Tuning a minibinder against an archaeal exosome protein

The target is an exosome protein from Candidatus Woesearchaeota, possibly a single domain of it.

Target sequence: MKLFANNVSLRVFVKEGEDKAKIIETLKSLVSLDLTREKLKIKQDTSGCLKLSPITICTIELIKRRHVHMFLESLFSKFTSEQIQKLFDQAESRLDDQCFFFIRLDKERLMGDEYWITDGGDCFHIRISIAAFPAHKERAISVVREMLEFYNTR

Starting binder sequence: DSEIEKRIYKLLEEVVEENPGFTAKEVLEEAKSRAPKEMAKYISMRRDELPDFAEELLDQVRNQ

Computed backbone of the complex, before any changes:
Amino acid sequence: MKLFANNVSLRVFVKEGEDKAKIIETLKSLVSLDLTREKLKIKQDTSGCLKLSPITICTIELIKRRHVHMFLESLFSKFTSEQIQKLFDQAESRLDDQCFFFIRLDKERLMGDEYWITDGGDCFHIRISIAAFPAHKERAISVVREMLEFYNTR
Amino acid sequence: DSEIEKRIYKLLEEVVEENPGFTAKEVLEEAKSRAPKEMAKYISMRRDELPDFAEELLDQVRNQ
């Protein structure tokens, strides 16, 4: 099987007053893997200074090739053709010079089981480490487009 | 579990508290300038979500 990505990081912030349990449930559903069976953990870190309300940072890292593949397959199956085309057209702007590819899913909509790609900051953050060799942005753009084509036909 | 990431979040909180007038971009730039090289590299690896985290902190400071 062709390797498109080395790993995936999923992250979401839980602000004061938000339903943490629901956001974590949504993150688990997004991963689409049985976390216990797969021995995966959601890491929770809490920020907070004397005057600031705490923000909880919920993170899950997918490192195993099988986990990355299963997640990407599930994720891209949830997007419409228009959303896949959007990611394809925006491949360059969604990549950084370290070959990370970024997708943001609207937080409130995902909690309601709607996959909505957003440019807004109140979102679930998906970071995909693109398997580009050599690790150049131009190569990574090509790999992203191949990845999108591969999972779109499955 | 990453101690470097915990230090990054704490550093961002400190920068925001000291500089409530900064934009999220300025917060990240200031944090990178203070950070050891290894930590600054991690800030770059999280360039998508850390500005959003900084913006949330800035919103809190401005609404107090």
């Amino acid at each position: 099987m062709k390797l498109f990505a080395n790993n995936v990081s999923l992250r979401v912030f839980v602000k004061e007053g938000e339903d943490k349990a629901k956001i974590i449930e949504t993150l688990k559903s997004l991963v689409s893997l049985d976390l216990t069976r797969e021995k995966l953990k959601i890491k929770q870190d809490t920020s907070g200074c004397l005057k600031l309300s705490p923000i909880t940072i919920c993170t899950i890292e997918l490192i195993k090739r099988r986990h990355v593949h299963m997640f990407l397959e599930s994720l891209f199956s949830k997007f419409t053709s228009e959303q896949i085309q959007k990611l394809f057209d925006q491949a360059e702007s969604r990549l950084d010079d370290q070959c990370f590819f970024f997708i943001r899913l609207d937080k409130e909509r995902l909690m309601g089981d709607e996959y909505w790609i957003t440019d807004g900051g109140d979102c679930f953050h998906i970071r995909i480490s693109i398997a580009a060799f050599p690790a150049h942005k131009e190569r990574a753009i090509s790999v992203v487009r191949e990845m999108l084509e591969f999972y779109n036909t499955r | 579990d990453s101690e470097i990431e915990k230090r990054i979040y704490k550093l961002l909180e400190e920068v925001v508290e000291e500089n409530p007038g900064f934009t999220a971009k300025e917060v990240l730039e200031e944090a990178k300038s203070r950070a050891p090289k290894e930590m600054a590299k991690y800030i770059s690896m999280r360039r998508d979500e850390l500005p959003d985290f900084a913006e949330e902190l800035l919103d809190q400071v401005r609404n107090q």

All structures and outcomes described here are computed predictions, not laboratory measurements.

Trial 1 makes the binder mutations Glu29→Ala and Met45→Gly. The variant is predicted to bind about as tightly as the starting design, which remains the incumbent, the best design so far and the basis of the next trial. Position 29, in helix 2, has no lasting target contact either way. In helix 3, Met45 rests on target Phe100 and hydrogen-bonds through its backbone to target Arg127, whereas Gly45 only grazes target Asp96 and Gln98. The methionine thus appears dispensable.

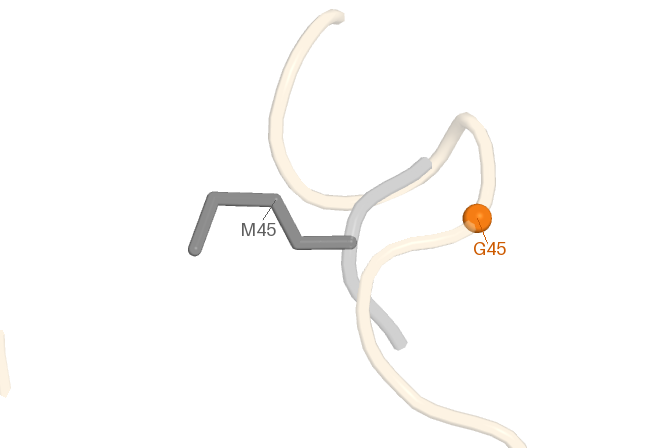
Met45→Gly, with the old binder overlaid on the new pose and no target residue near enough to draw; close-ups show old side chains in gray, new ones in orange and target residues in blue. Only one of the repeated predictions is pictured each time, with dashes for its possible hydrogen bonds; the description keeps to bonds found in a majority of the models.

In trial 2, the binder carrying Glu13→Gln, Ser44→Asp and Glu49→Pro shows a predicted loss of affinity against the incumbent. Gln13 keeps a hydrogen bond to target Ser47 but loses one to the target's Gly48 backbone, and Asp44 makes no stable contact. Pro49 retains the packing of Glu49 without its salt bridge to target Arg11. Losing that charge pair may be costly, and proline may also strain helix 4.

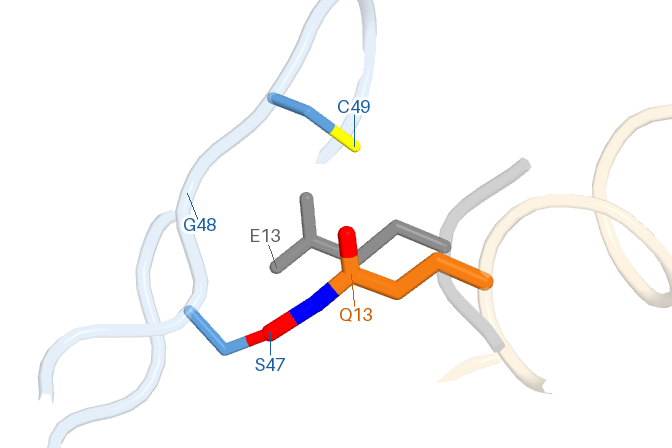
Glu13→Gln beside target Ser47, Gly48 and Cys49.

For trial 3, consider Glu13→Gln, Met45→Gly and Glu56→Ile. Relative to the incumbent, predicted affinity is greatly raised. Gln13 lies against target Ser47 and Gly48, and Gly45 keeps the backbone bond to target Arg127. In helix 4, Ile56 preserves the glutamate's contacts with target Lys15 and Ile55 and adds target Phe13. A hydrocarbon side chain plausibly suits this largely nonpolar patch better than a carboxylate, although no mutation is tested alone. Binder Arg47 also gains a hydrogen bond to the backbone of target Ser93. This variant becomes the incumbent.

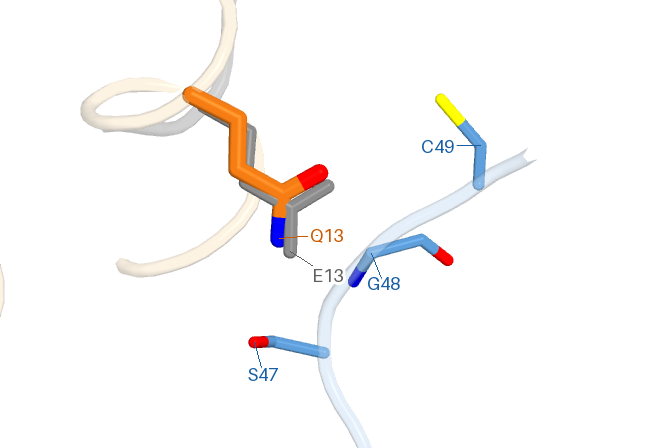
Glu13→Gln with target Ser47, Gly48 and Cys49.

Trial 4 introduces Ser44→Asp, Arg47→Ala and Asp48→Pro. The modelled complex is less tight than the incumbent's. Arg47, in the loop before helix 4, reaches target Ser93 and Phe102, while alanine holds neither. Asp44 loses the serine's faint contacts, but Pro48 still meets target Phe102 and bonds through its backbone to target Arg104. The missing arginine is one likely cost.

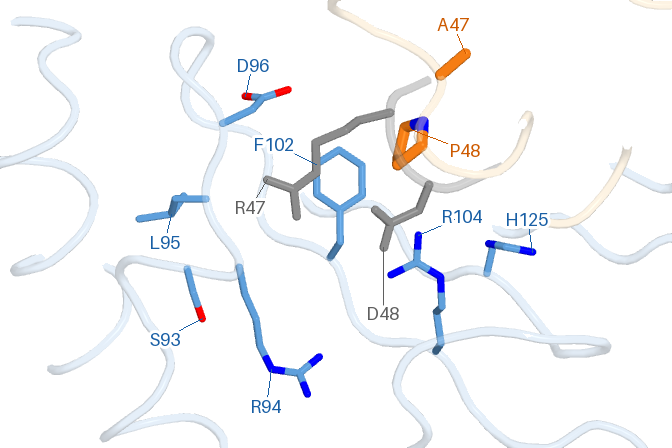
Arg47→Ala and Asp48→Pro near target Ser93, Phe102 and Arg104.

In trial 5, the binder with Glu17→Asp and Gly45→Ala shows lower computed affinity than the incumbent. Glu17, in helix 1, leans on target Lys51 and Leu52, which the shorter aspartate apparently cannot reach. Ala45 keeps the backbone bond to target Arg127, so the contacts reveal no penalty for its added methyl group.

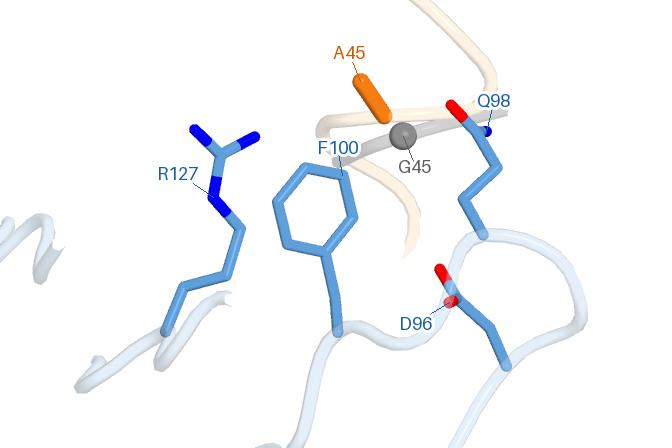
Gly45→Ala with target Asp96, Gln98, Phe100 and Arg127.

Trial 6 pairs Asp52→Glu with Gln60→Lys in helix 4. Relative to the incumbent, predicted affinity is lowered. Asp52 forms a salt bridge with target Arg104; the longer Glu52 gives it up and bonds to the backbone of target Asp122, close to that residue's negative charge. Lys60 gains a salt bridge with target Glu16, but trading attraction for repulsion at position 52 may outweigh it.

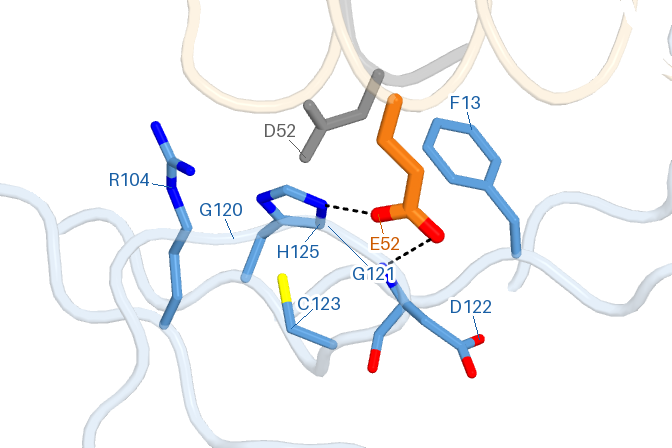
Asp52→Glu among target Phe13, Arg104, Asp122 and His125.

Trial 7 makes Ser2→Ala and Arg47→Asn. This variant is expected to bind less tightly than the incumbent. Binder position 2 only brushes target Lys43 before and after. Asn47 loses the arginine's hold on target Ser93 and Phe102, suggesting that a short polar side chain cannot span the gap.

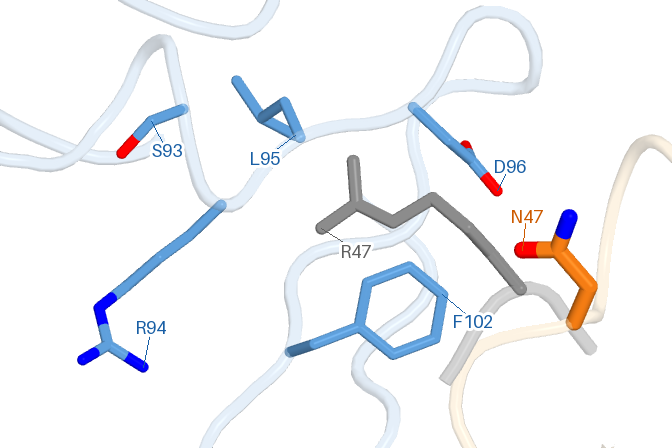
Arg47→Asn near target Ser93, Asp96 and Phe102.

In trial 8, the binder carrying Arg46→Trp and Asp48→Pro loses predicted affinity compared with the incumbent. The loop residue Arg46 hydrogen-bonds to target Ser9 and pairs with target Glu61, whereas tryptophan merely skims target Arg11 and Arg127. Pro48 keeps its packing but here lacks the backbone bond to target Arg104. Aromatic bulk seems a poor substitute for the arginine's polar links.

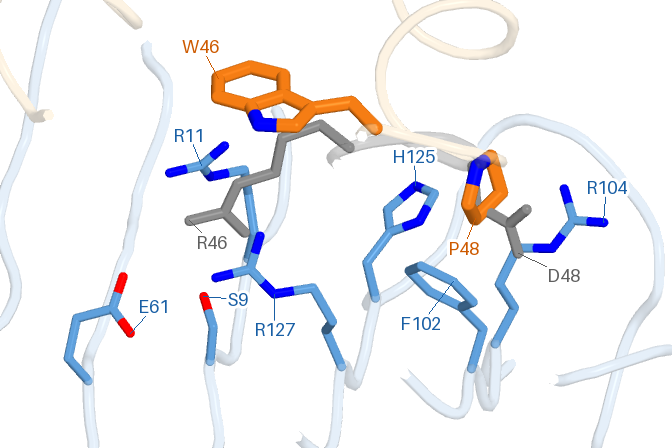
Arg46→Trp and Asp48→Pro with target Ser9, Glu61, Phe102 and Arg104.

For trial 9, take Arg47→Glu, Asp48→Leu and Gln64→Tyr. Computed affinity falls far below the incumbent's. Glu47 disengages, Leu48 keeps much of the aspartate's contact, and Tyr64 rests on target Lys51 instead of bonding to its backbone. The unchanged binder Arg46 also loses target Ser9 and Glu61, so the mutations may disturb the whole loop.

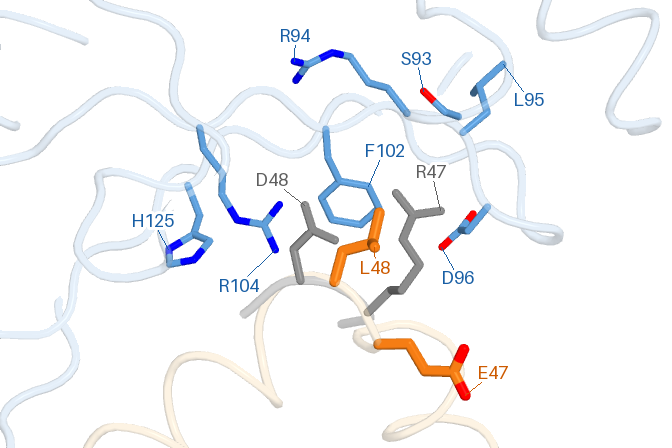
Arg47→Glu and Asp48→Leu near target Ser93, Asp96, Phe102 and Arg104.

Trial 10 combines Glu5→Asp, Asp52→Glu and Phe53→Ala. The complex is predicted to be weaker than the incumbent's. In helix 1, Asp5 keeps the salt bridge to target Arg11 but not that to target Lys43. Glu52 again leaves target Arg104 for the vicinity of target Asp122. In helix 4, Phe53 nestles among target Phe13, Ser47, Ile55 and Ile57, of which alanine reaches only Phe13. Any of these losses could contribute.

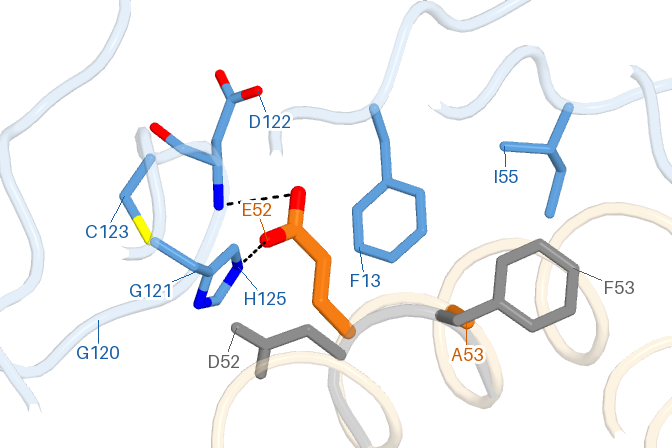
Asp52→Glu and Phe53→Ala with target Phe13, Ile55, Asp122 and His125.

In trial 11, the binder bearing Glu49→Leu and Phe53→Ile shows a large predicted loss of affinity against the incumbent. It cannot be placed reliably on the target, so its new contacts are unknown. Removing both the charge that pairs with target Arg11 and the ring that lies on target Phe13 may leave helix 4 poorly anchored.

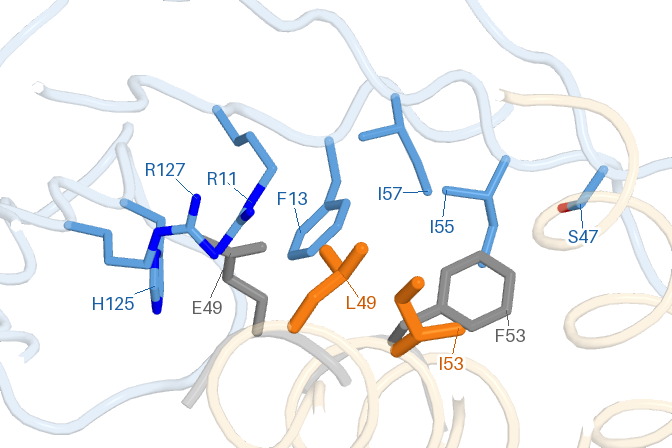
Glu49→Leu and Phe53→Ile with target Arg11, Phe13, Ile55 and Ile57.

For trial 12, consider Asp48→Met and Phe53→Ala. Relative to the incumbent, modelled affinity is sharply lowered. Met48 reproduces the aspartate's contacts with target Phe102 and Arg104, while Ala53 again touches only target Phe13. Binder Gly45 and Arg46 lose their hydrogen bonds to target Arg127 and Ser9, so a hollow at position 53 may be compounded by a shifted loop.

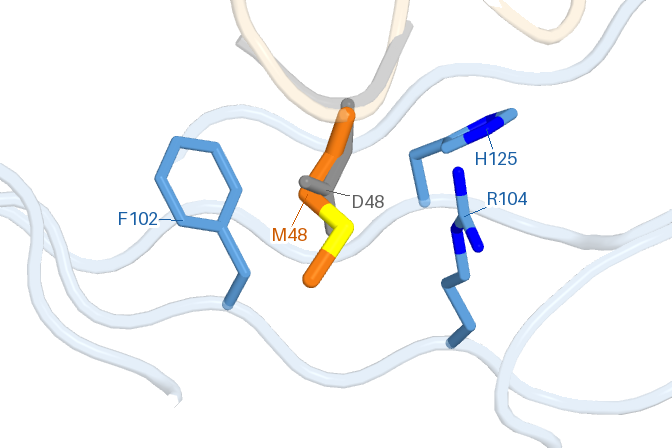
Asp48→Met beside target Phe102, Arg104 and His125.

Trial 13 introduces Arg46→Thr and Ile56→Leu. The variant is predicted to bind less tightly than the incumbent. Thr46 gives up target Ser9 and Glu61 for glancing contact with target Asp96 and Phe102. Leu56 meets the same target residues as isoleucine, which points, without proof, to position 46.

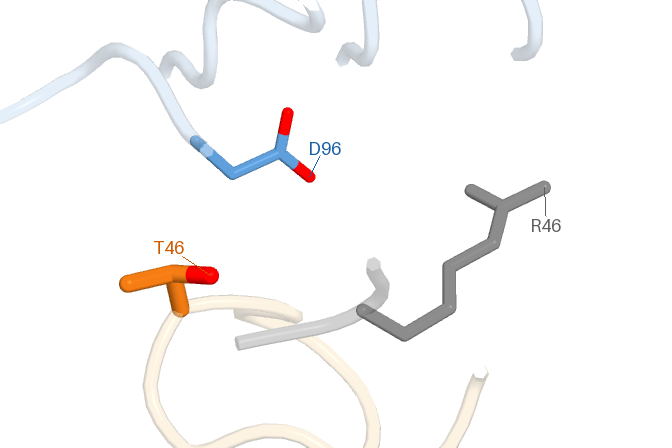
Arg46→Thr near target Asp96, with the old binder overlaid on the new pose.

In trial 14, the binder carrying Glu5→His and Phe53→Met shows a steep drop in computed affinity from the incumbent. His5 hydrogen-bonds to target Arg11 but lacks the glutamate's salt bridges to that residue and target Lys43. Met53 keeps the nonpolar partners of the phenylalanine but misses target Ser47, and binder Tyr9 loses its bond to target Arg11. Both the negative charge and the rigid ring may matter.

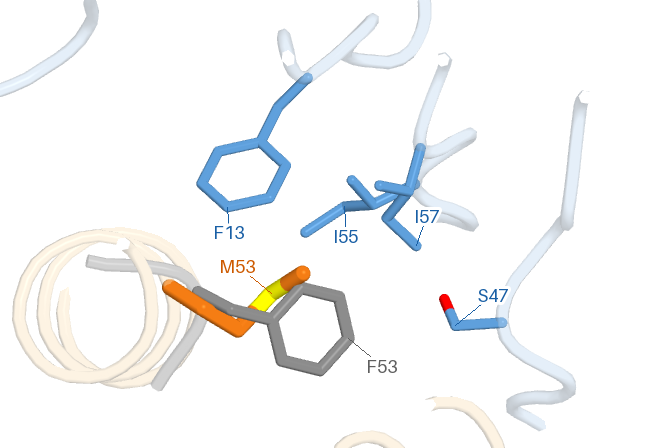
Phe53→Met among target Phe13, Ser47, Ile55 and Ile57.

Trial 15 brings together Tyr9→His, Ile56→Ala and Val61→Arg. Predicted affinity is much lower than the incumbent's. In helix 1, His9 retains target Ile57 but loses the tyrosine's hydrogen bond to target Arg11 and its contact with target Phe13. Ala56 keeps only target Lys15. Arg61 settles against target Leu52, which apparently cannot offset the thinner packing around target Phe13.

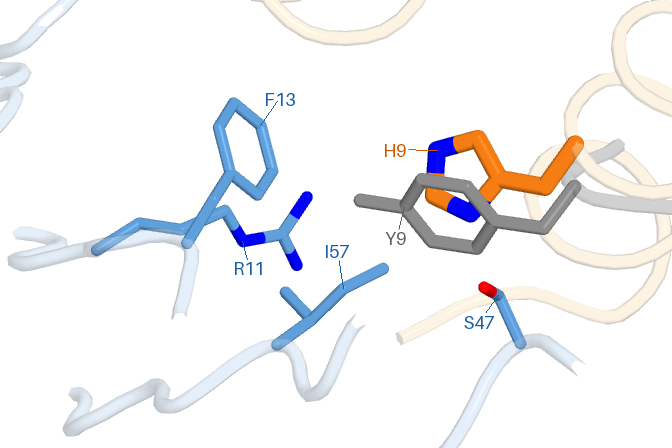
Tyr9→His with target Arg11, Phe13, Ser47 and Ile57.

Trial 16 makes Glu17→Tyr and Arg47→Phe. The modelled complex is far weaker than the incumbent's. Tyr17 keeps target Lys51 but loses target Leu52, and Phe47 finds no lasting partner in place of target Ser93 and Phe102. The hydrogen bonds from binder Gly45 and Arg46 also vanish, suggesting that size alone cannot keep this loop seated.

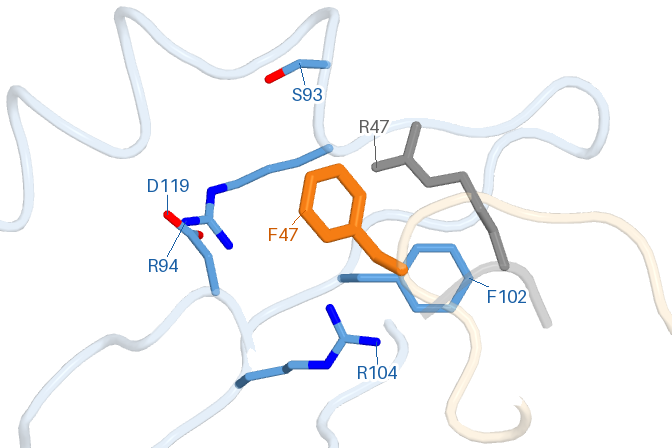
Arg47→Phe near target Ser93, Phe102 and Arg104, with the old binder overlaid on the new pose.

In trial 17, the binder with Lys6→Glu, Glu17→Pro and Arg47→Val shows a large loss of predicted affinity against the incumbent. No trustworthy bound structure emerges, so explanations are conjecture. Glu6 could repel target Asp45, which the lysine grazes; proline could distort helix 1; and valine lacks the arginine's reach and hydrogen-bond donors.

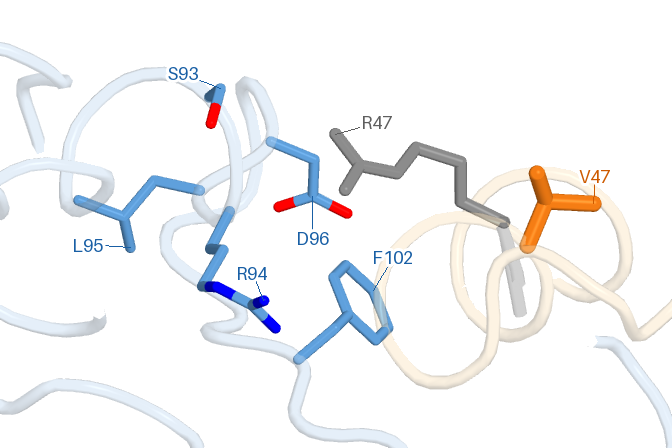
Arg47→Val near target Ser93, Asp96 and Phe102, with the variant overlaid on the earlier design's pose.

For trial 18, consider Lys6→Arg and Val61→Ile. Relative to the incumbent, predicted affinity is raised. Arg6, like the lysine, only brushes target Asp45. In helix 4, Ile61 packs against target Leu52, which valine scarcely reaches. Binder Leu57 joins it there, and binder Ser2 gains a hydrogen bond to target Lys43. Fuller nonpolar cover of the target leucine is a plausible cause, though the mutations are not tested separately. This variant becomes the incumbent.

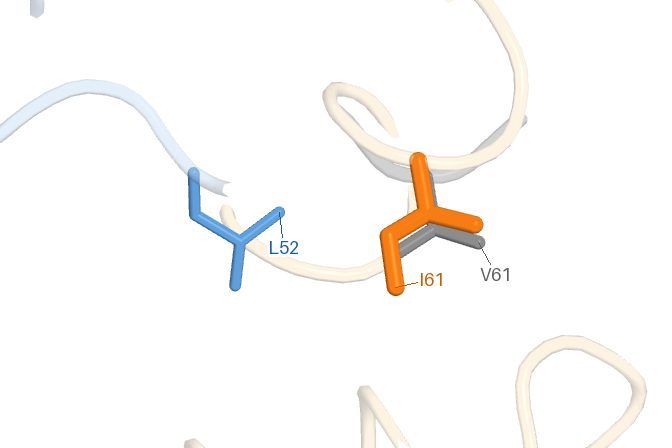
Val61→Ile beside target Leu52.

Trial 19 introduces Glu17→Val, Ser44→Asp and Glu49→Pro. The variant is expected to bind far less tightly than the incumbent. Val17 firms up contact with target Lys51 and Leu52, but Pro49 again forfeits the salt bridge to target Arg11. Asp44 loses the serine's light touch on target Asp96 and Gln98, and binder Lys41 and Gly45 let go of target Gln98 and Arg127. The lost charge pair and a loosened helix 3 may both contribute.

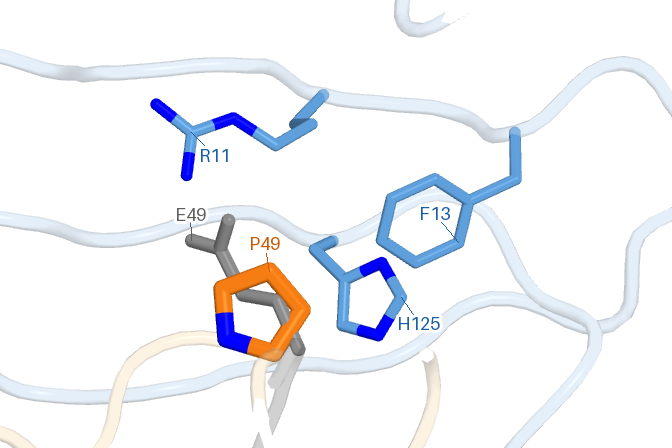
Glu49→Pro with target Arg11, Phe13 and His125.

The best design overall comes from trial 18 and is predicted to bind far more tightly than the start. It carries Lys6→Arg, Glu13→Gln, Met45→Gly, Glu56→Ile and Val61→Ile.

Final binder sequence: DSEIERRIYKLLQEVVEENPGFTAKEVLEEAKSRAPKEMAKYISGRRDELPDFAEILLDQIRNQ

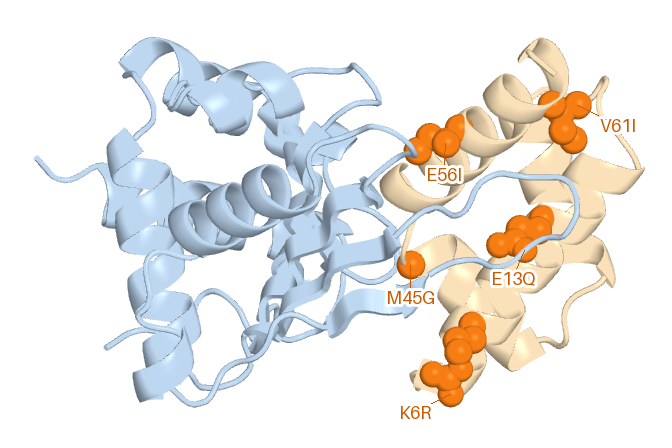
The whole final complex, with the target in pale blue, the binder in pale orange and side chains that differ from the start as orange spheres.

The predictions favor a binder that covers the target's nonpolar patch and pairs with the charges around it, although every trial combines mutations, so single-position preferences are inferences. Aromatic Tyr9 and Phe53 and aliphatic Ile56 together cover target Phe13, Ile55 and Ile57, while binder Leu57 and Ile61 cover target Leu52. Acidic side chains are favored at binder positions 5 and 49, facing target Arg11, and the short aspartate at 52, facing target Arg104. The binder loop does best with both arginines, Arg46 for target Ser9 and Glu61 and Arg47 for target Ser93 and Phe102, while glycine suffices at 45.

The predictions disfavor variants that replace either loop arginine or Phe53, lengthen Asp52, shrink Ile56 to alanine, put aspartate at binder position 44, or exchange binder Asp48 or Glu49 for proline or another nonpolar residue. They favor keeping this polar network intact while adding modest hydrophobic bulk where helix 4 faces nonpolar target side chains.